# Sequence changes in a minibinder against a Bacteroidota nitroreductase

Target, a nitroreductase from Bacteroidota: MVNEAEKLKELHEAYPREWFRKAPQVIVICGDHETAWKRGNDGKDHTDIDVAIATDHITLRAAELGLGTCWVCNFEPSKVVKALSLPGHIEPAVLLPIGRPEEAEIPPKKRKPLTDLVRFNGY

Starting minibinder: GFRIVFVFVFNAEAEEGDEDDRKEFIKIIFSLLATVAKVMGSSEVSEALEEAAKEEEDEEEIYEILASSLSKNGKFDRDNDNKKVLVIYIEIKV

Computed backbone of the complex, before any changes:
Amino acid sequence: MVNEAEKLKELHEAYPREWFRKAPQVIVICGDHETAWKRGNDGKDHTDIDVAIATDHITLRAAELGLGTCWVCNFEPSKVVKALSLPGHIEPAVLLPIGRPEEAEIPPKKRKPLTDLVRFNGY
Amino acid sequence: GFRIVFVFVFNAEAEEGDEDDRKEFIKIIFSLLATVAKVMGSSEVSEALEEAAKEEEDEEEIYEILASSLSKNGKFDRDNDNKKVLVIYIEIKV
């Protein structure tokens, strides 16, 4: 039985960055492999796609509310599973720190020029 | 349907929050999840979450509204024995 302070400490160990530990709120978005749609032809599990759709809408709505987010994927999943006592079919896919922009210190985004984003005639 | 699990972690030690700050964060969570529910196909859940986000109730009343709103299309669970850290597990079936 792990109390909330111990859960938070263990969650921080899954992505050991000082700025992450200082984030006032974190959302962990997880997909359920037991209920995910699977493509009939080859059995591809759609969990990651559906979780990414949900996460992207969360970040857009957060921005609308004046909040900053940072989409973290390079964490140690087994540490998150342990920290939050997640069942085996529930996979953590994204850690999403969230807060006021000055408090979150979210890195600036870079945008590619149009010529990097658009292709003609295929690949 | 497909189930997505959200774990929301609020850390009062990371900011000078009090109960009003926690309540506001919980309402923000409802607004975020209402958007997910709307896009991914459960307008009943989305409408319930938007209504919950507008309520001016204390924190415990807000949790009761959330649990009632999710009863058919999701569930809600809370580990909240610590005054400085709040962990909320929300499952939405879309």

All structures and binding outcomes described here were computed, and none was measured.

## 1. Positions 5 and 29

The first mutant, V to R at position 5 and I to G at position 29, was expected to bind about as well as the starting design, so neither change was kept. On the binder's first strand, V5 had formed a backbone hydrogen bond with target C30 and rested against target I90. R5 traded these for a salt bridge with target D32, possibly an even exchange. Binder I29, in the first helix, had no stable contact to lose.

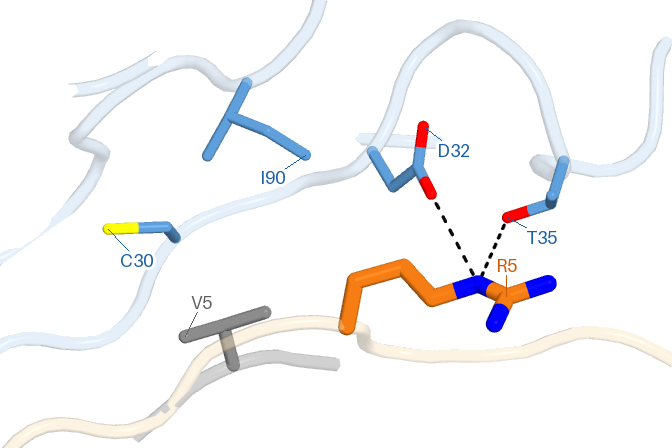
V to R at position 5 near target C30, D32 and I90, with the old side chain gray, the new one orange and target residues blue. Throughout, dashed lines are the polar contacts of just the one model drawn; the text counts only contacts that most of the models share.

## 2. Positions 4, 14 and 32

Changing I to S at position 4, A to E at position 14 and L to V at position 32 was expected to give a weaker binder. In the first helix, the shorter V32 still reached target I58 and R61 but lost A62. Loop residue E14 left target P24 and lay near the like-charged target E4, while binder S4 hydrogen-bonded to target T35. Reduced packing or repulsion could have contributed, and the changes were dropped.

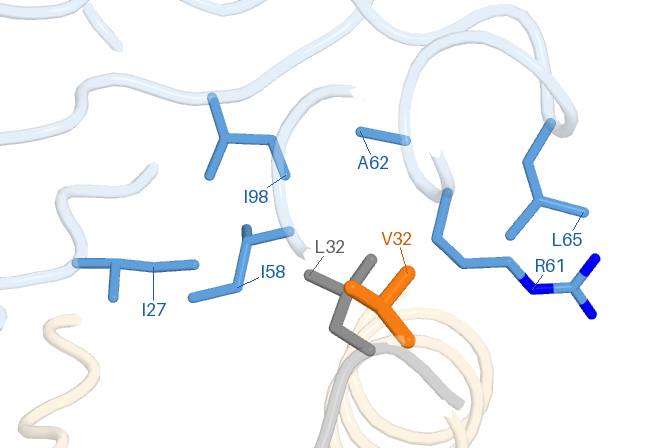
L to V at position 32, with target I58, R61 and A62.

## 3. Positions 5 and 32

With V to I at position 5 and L to K at position 32, the mutant was expected to be a much weaker binder and was discarded. It could not be placed reliably on the target, so its contacts were unknown. Binder L32 had lain against target I58, R61 and A62, and lysine would plausibly fit poorly among two nonpolar residues and another positive charge.

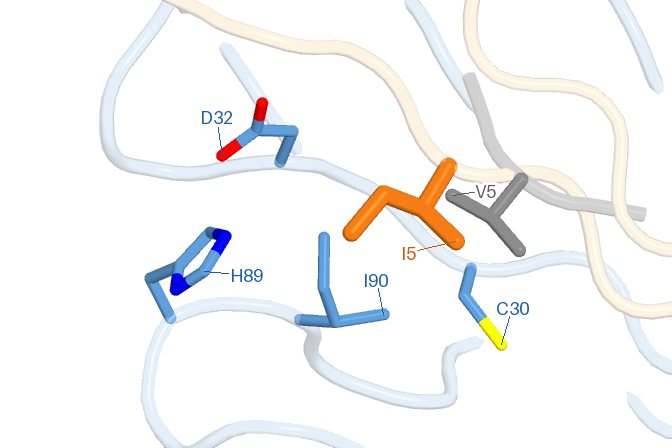
V to I at position 5, overlaid on the earlier design's pose beside target C30 and I90.

## 4. Positions 3, 7 and 15

R to W at position 3, V to K at position 7 and E to Q at position 15 were together expected to make a weaker binder and were not kept. W3 stayed against target D32 and T35 but lost arginine's salt bridge and hydrogen bond. K7 lost the backbone pairing with target V28 and brought a charge against target L84 and L86, a likely cost. In the loop, Q15 only grazed target P24.

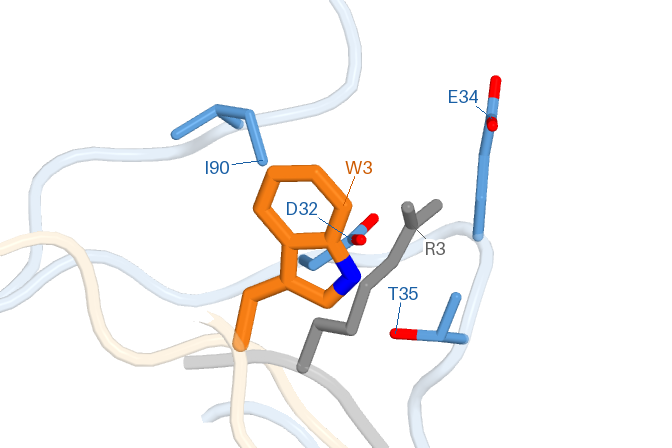
R to W at position 3, beside target D32 and T35.

## 5. Positions 3 and 81

Changing R to S at position 3 and D to I at position 81 left expected binding about the same, and the starting design stayed. S3 kept the backbone hydrogen bond to target T35 without the salt bridge to target D32, and loop residue 81 lost its bond to target E4. Both lost interactions appeared dispensable, although new packing of binder V9 against target L11 may have compensated.

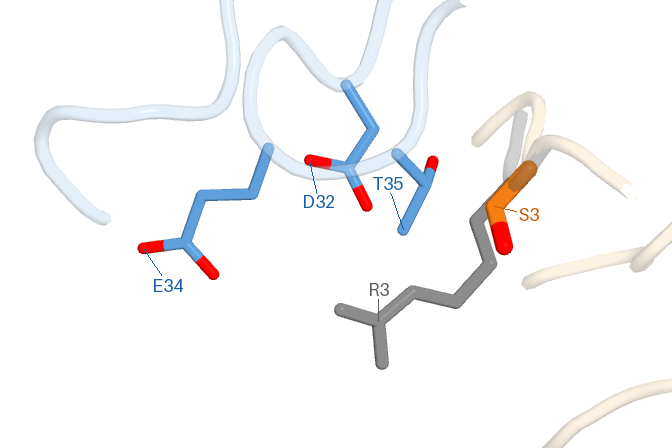
R to S at position 3, with target D32, E34 and T35.

## 6. Positions 15 and 94

The mutant carrying E to L at position 15 and V to L at position 94 was expected to be a weaker binder and was set aside. L15 touched target P24 as glutamate had, and the binder's last residue made no lasting contact in either form. The contacts did not explain the result.

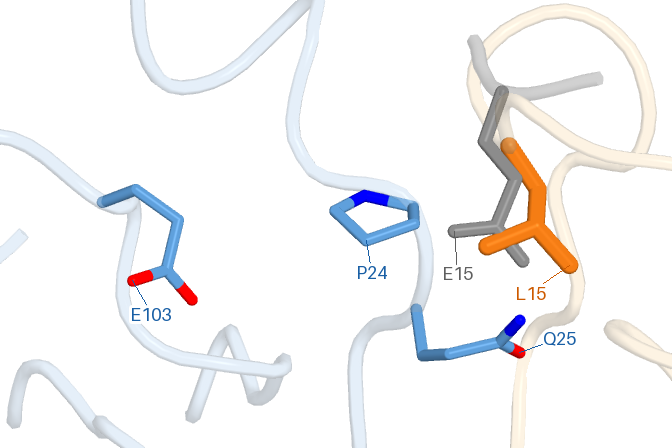
E to L at position 15, near target P24 and Q25.

## 7. Positions 4 and 80

I to M at position 4 with N to P at position 80 was expected to give a comparable binder and was not adopted. Strand residue I4 had only brushed the target, whereas the longer methionine settled against target V51 and A54. Any gain may have been offset in the loop, where P80 lost the hydrogen bond to target E4 and binder D79 lost its salt bridge with target K7.

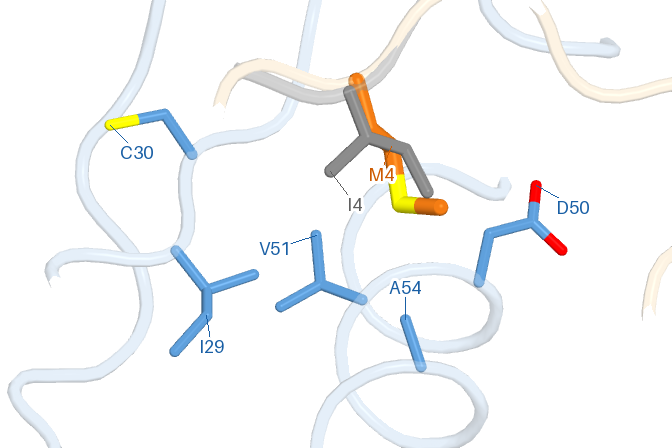
I to M at position 4, facing target D50, V51 and A54.

## 8. Positions 25 and 81

After F to M at position 25 and D to A at position 81, expected binding was essentially unchanged, and neither was retained. In the first helix, F25 had touched target Q25, and the flexible M25 also reached target L67 and R100, suggesting that a ring was not essential. Meanwhile binder I28 lost contact with target L67, and A81 made no bond to target E4.

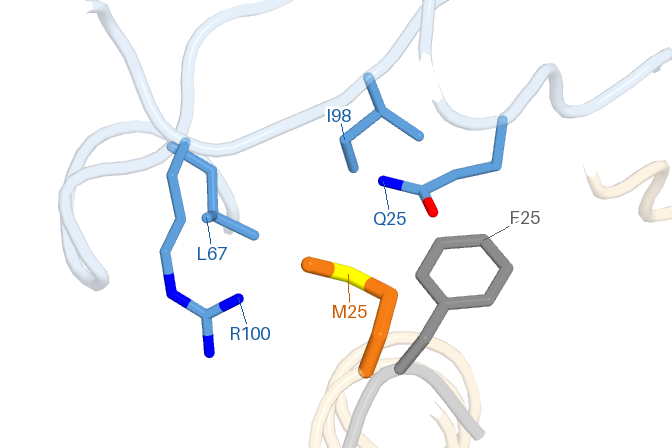
F to M at position 25, among target Q25, L67 and R100.

## 9. Positions 14 and 85

A to E at position 14 and V to I at position 85 were expected to make neither a stronger nor a weaker binder and were left behind. E14 lost contact with target P24, and third-strand residue 85 moved from target E4 and L8 to K7. New hydrogen bonds from binder N11 to target H12 and A23 may have balanced the losses.

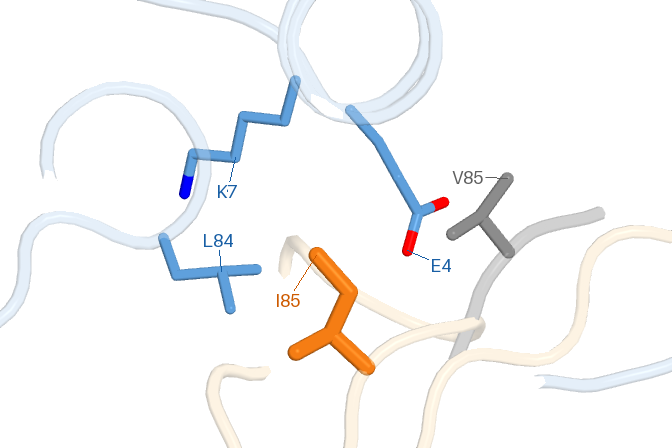
V to I at position 85 near target E4 and K7, with the old binder overlaid on the new pose.

## 10. Positions 6 and 9

The mutant with F to L at position 6 and V to N at position 9 was expected to bind much like the starting design, which it did not replace. The pose shifted, however. Binder residue 6 moved from target I29 and I58 to I27, residue 9 paired with target P24 instead of V26, and binder R3 paired with target C30. The strand appeared to have slid by two residues, preserving backbone pairing with new partners.

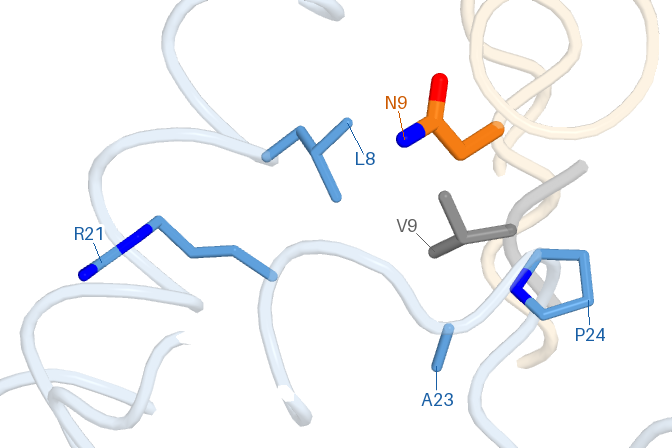
V to N at position 9 near target L8 and P24, with the old binder overlaid on the new pose.

## 11. Positions 9, 36 and 50

Combining V to Y at position 9, V to I at position 36 and E to D at position 50 was expected to give a much weaker binder, and all three were dropped. Y9 lost the backbone bond with target V26, perhaps because its ring crowded the paired strands. Helix residue I36 kept contact with target I58 but lost A54. Binder position 50 had no stable contact before or after.

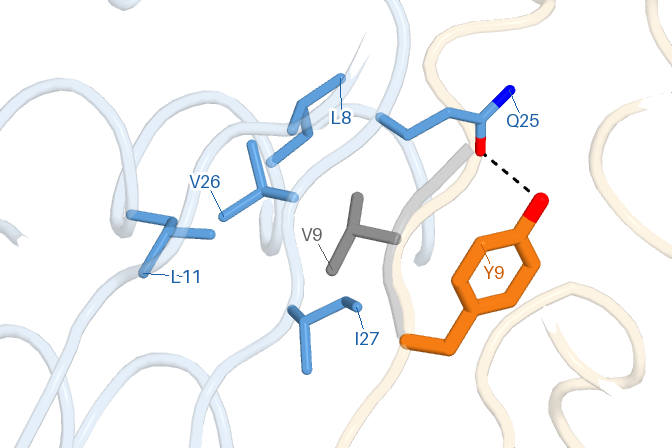
V to Y at position 9, beside target L11, Q25 and V26.

## 12. Positions 6, 35 and 40

With F to V at position 6, T to Y at position 35 and M to G at position 40, a much weaker binder was expected, and the mutant was rejected. V6 no longer reached target I29 and I58, and G40 gave up methionine's packing against target D50 and A54. Binder Y35 still lay against target R61. Removing two large nonpolar side chains probably left the interface underfilled.

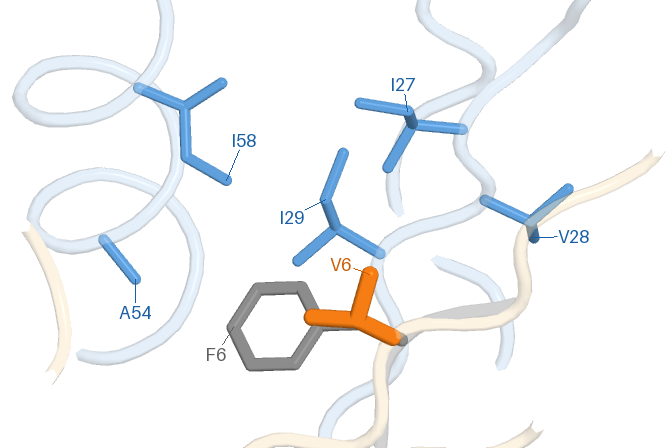
F to V at position 6, with target I27, I29 and I58.

## 13. Positions 25 and 80

F to N at position 25 and N to E at position 80 were expected to yield a weaker binder and were not kept. N25 stayed against target Q25 and added a hydrogen bond to it, while E80 lost the bond to target E4. Because mutant 7 had tolerated that loss, the small polar residue at position 25 was the likelier cause.

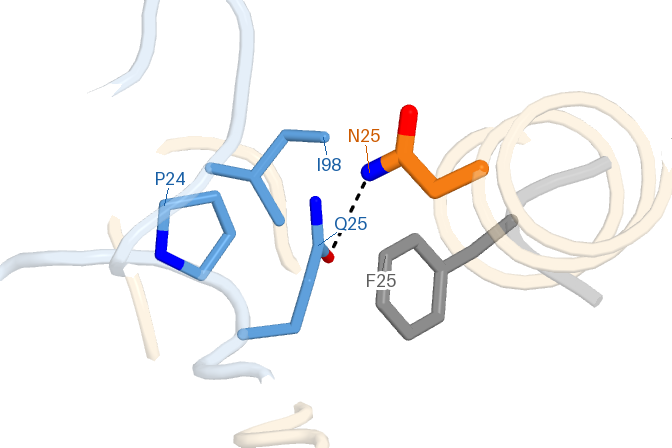
F to N at position 25, near target P24, Q25 and I98.

## 14. Positions 4, 39 and 84

The mutant with I to L at position 4, V to A at position 39 and K to E at position 84 was expected to be a stronger binder and became the best design so far. L4 packed against target D50 and V51, where isoleucine had made only glancing contacts, and helix residue A39 still touched target H57. Binder E84 lay near the like-charged target E4. Closer strand packing was a plausible explanation, although no change was tested alone.

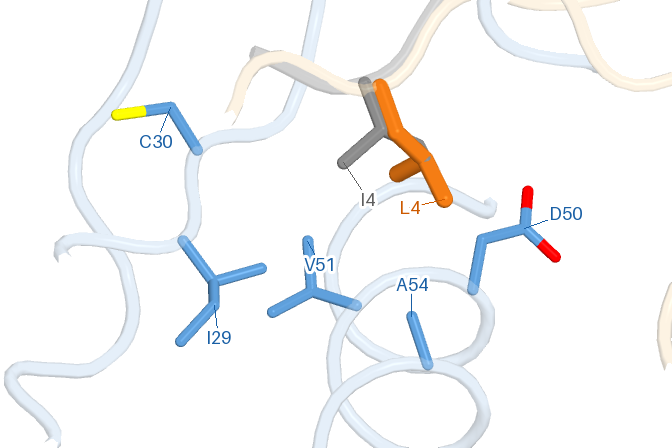
I to L at position 4, facing target D50, V51 and A54.

## 15. Positions 2 and 82

Changing F to R at position 2 and N to S at position 82 left expected binding level with mutant 14, which remained the best design so far. R2 kept the contacts with target T35 and D50 and added a salt bridge to the latter, while S82 still touched target E4. The loss of hydrogen bonds from binder N11 to target R21 and A23 may have cancelled any benefit.

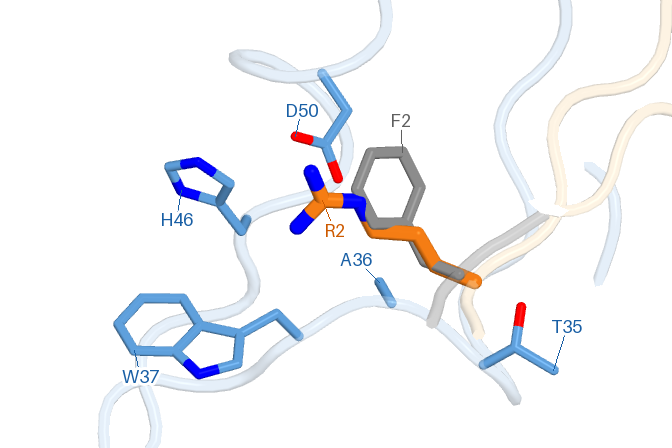
F to R at position 2, beside target T35 and D50.

## 16. Positions 5 and 8

V to R at position 5 and F to I at position 8 were expected to make a stronger binder, and both were carried forward. Unlike in mutant 1, R5 preserved valine's backbone bond with target C30 and its contact with target I90. I8 lay against target I27 as phenylalanine had, and binder I29 now joined it. The smaller residue may have let the helix approach, but the contacts did not clearly explain the gain.

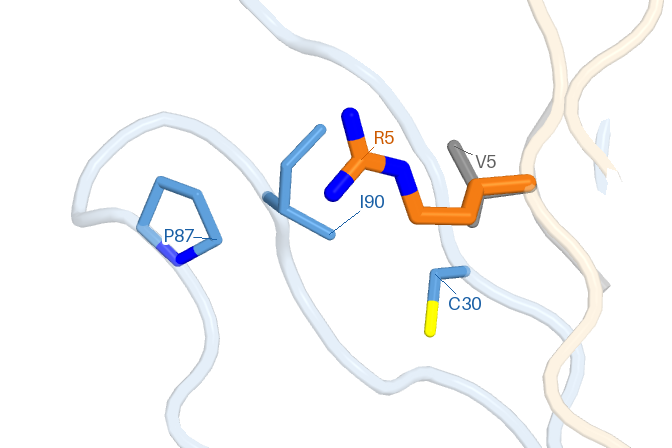
V to R at position 5, with target C30, P87 and I90.

## 17. Positions 5 and 6

With R to L at position 5 and F to W at position 6, the design was expected to be a much weaker binder than mutant 16 and was discarded. L5 retained the contacts with target C30 and I90. W6 touched target I29 but lost I58, and binder I29 parted from target I27. Tryptophan may have been too bulky for this site.

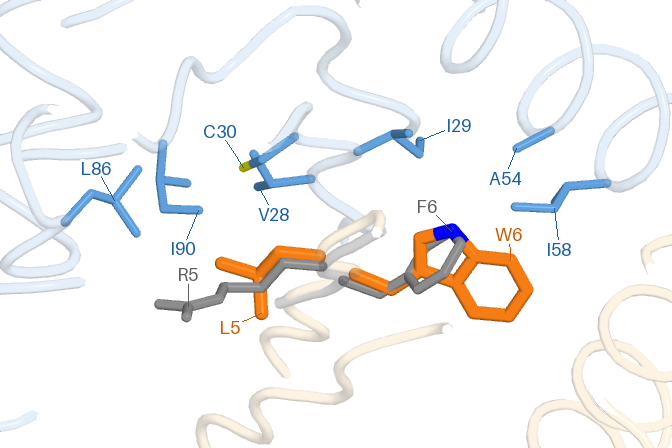
R to L at position 5 and F to W at position 6, among target I29, C30, I58 and I90.

## 18. Positions 3 and 25

R to K at position 3 together with F to Y at position 25 was expected to give a stronger binder, which replaced mutant 16 as the best design so far. K3 kept the backbone bond to target T35 and added contact with target D32. Y25 stayed against target Q25 and G99, exchanged target I98 for L67, and hydrogen-bonded to the backbone of target R100. Its hydroxyl may have supplied a polar anchor while the ring preserved packing.

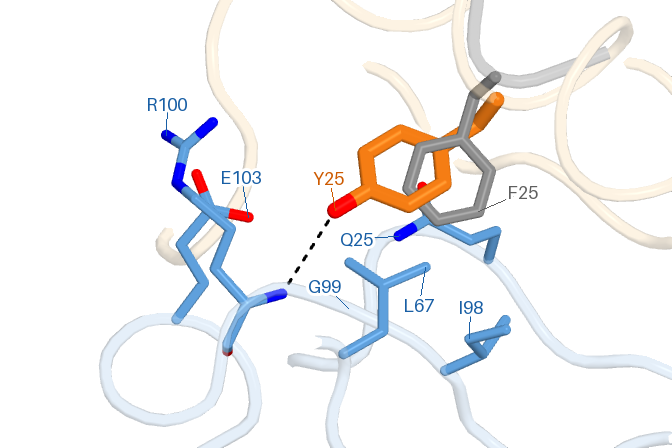
F to Y at position 25, among target Q25, L67, G99 and R100.

## 19. Positions 2, 31 and 46

The mutant carrying F to R at position 2, S to D at position 31 and S to Y at position 46 was expected to be a weaker binder and was not kept. R2 and helix residue D31 gained salt bridges with target D50 and R61, respectively, while Y46 made no stable contact. Binder A14 lost contact with target K22. The new ion pairs may not have repaid the cost of removing water from their charges.

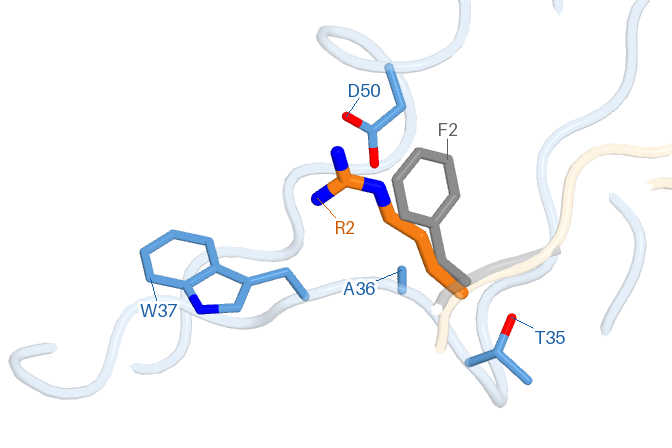
F to R at position 2, near target T35, W37 and D50.

## Final design and target preferences

Mutant 18 was the best overall and was expected to be a much stronger binder than the starting design. It carried the new residues K3, L4, R5, I8, Y25, A39 and E84.

Final sequence: GFKLRFVIVFNAEAEEGDEDDRKEYIKIIFSLLATVAKAMGSSEVSEALEEAAKEEEDEEEIYEILASSLSKNGKFDRDNDNKEVLVIYIEIKV

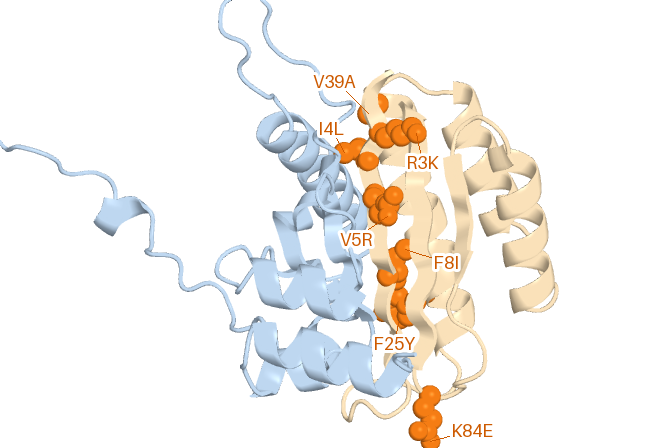
The final complex, with the target pale blue, the binder pale orange and side chains that differ from the start as orange spheres.

The predictions favored a binder strand whose residues 5, 7, 9 and 11 paired with the backbone of target C30, V28, V26 and P24. Along it, they favored leucine at position 4, phenylalanine at 6, isoleucine at 8 and compact valines at 7 and 9, while positions 3 and 5 accommodated long basic side chains. On the first helix, the preferred design placed nonpolar L32, V36 and M40 against the target helix bearing A54, I58 and A62, and a tyrosine at 25 that could both pack and hydrogen-bond. Hydrogen bonds from binder positions 80 and 81 to target E4 seemed less important.

Since changes always came in groups, these preferences were inferences. The predictions disfavored mutants with lysine at 7 or 32, tyrosine at 9, valine or tryptophan at 6, asparagine at 25, valine at 32 or glycine at 40. Mutants that added salt bridges brought no predicted gain, so the results favored intact strand pairing and well-fitted nonpolar side chains over extra charge pairs.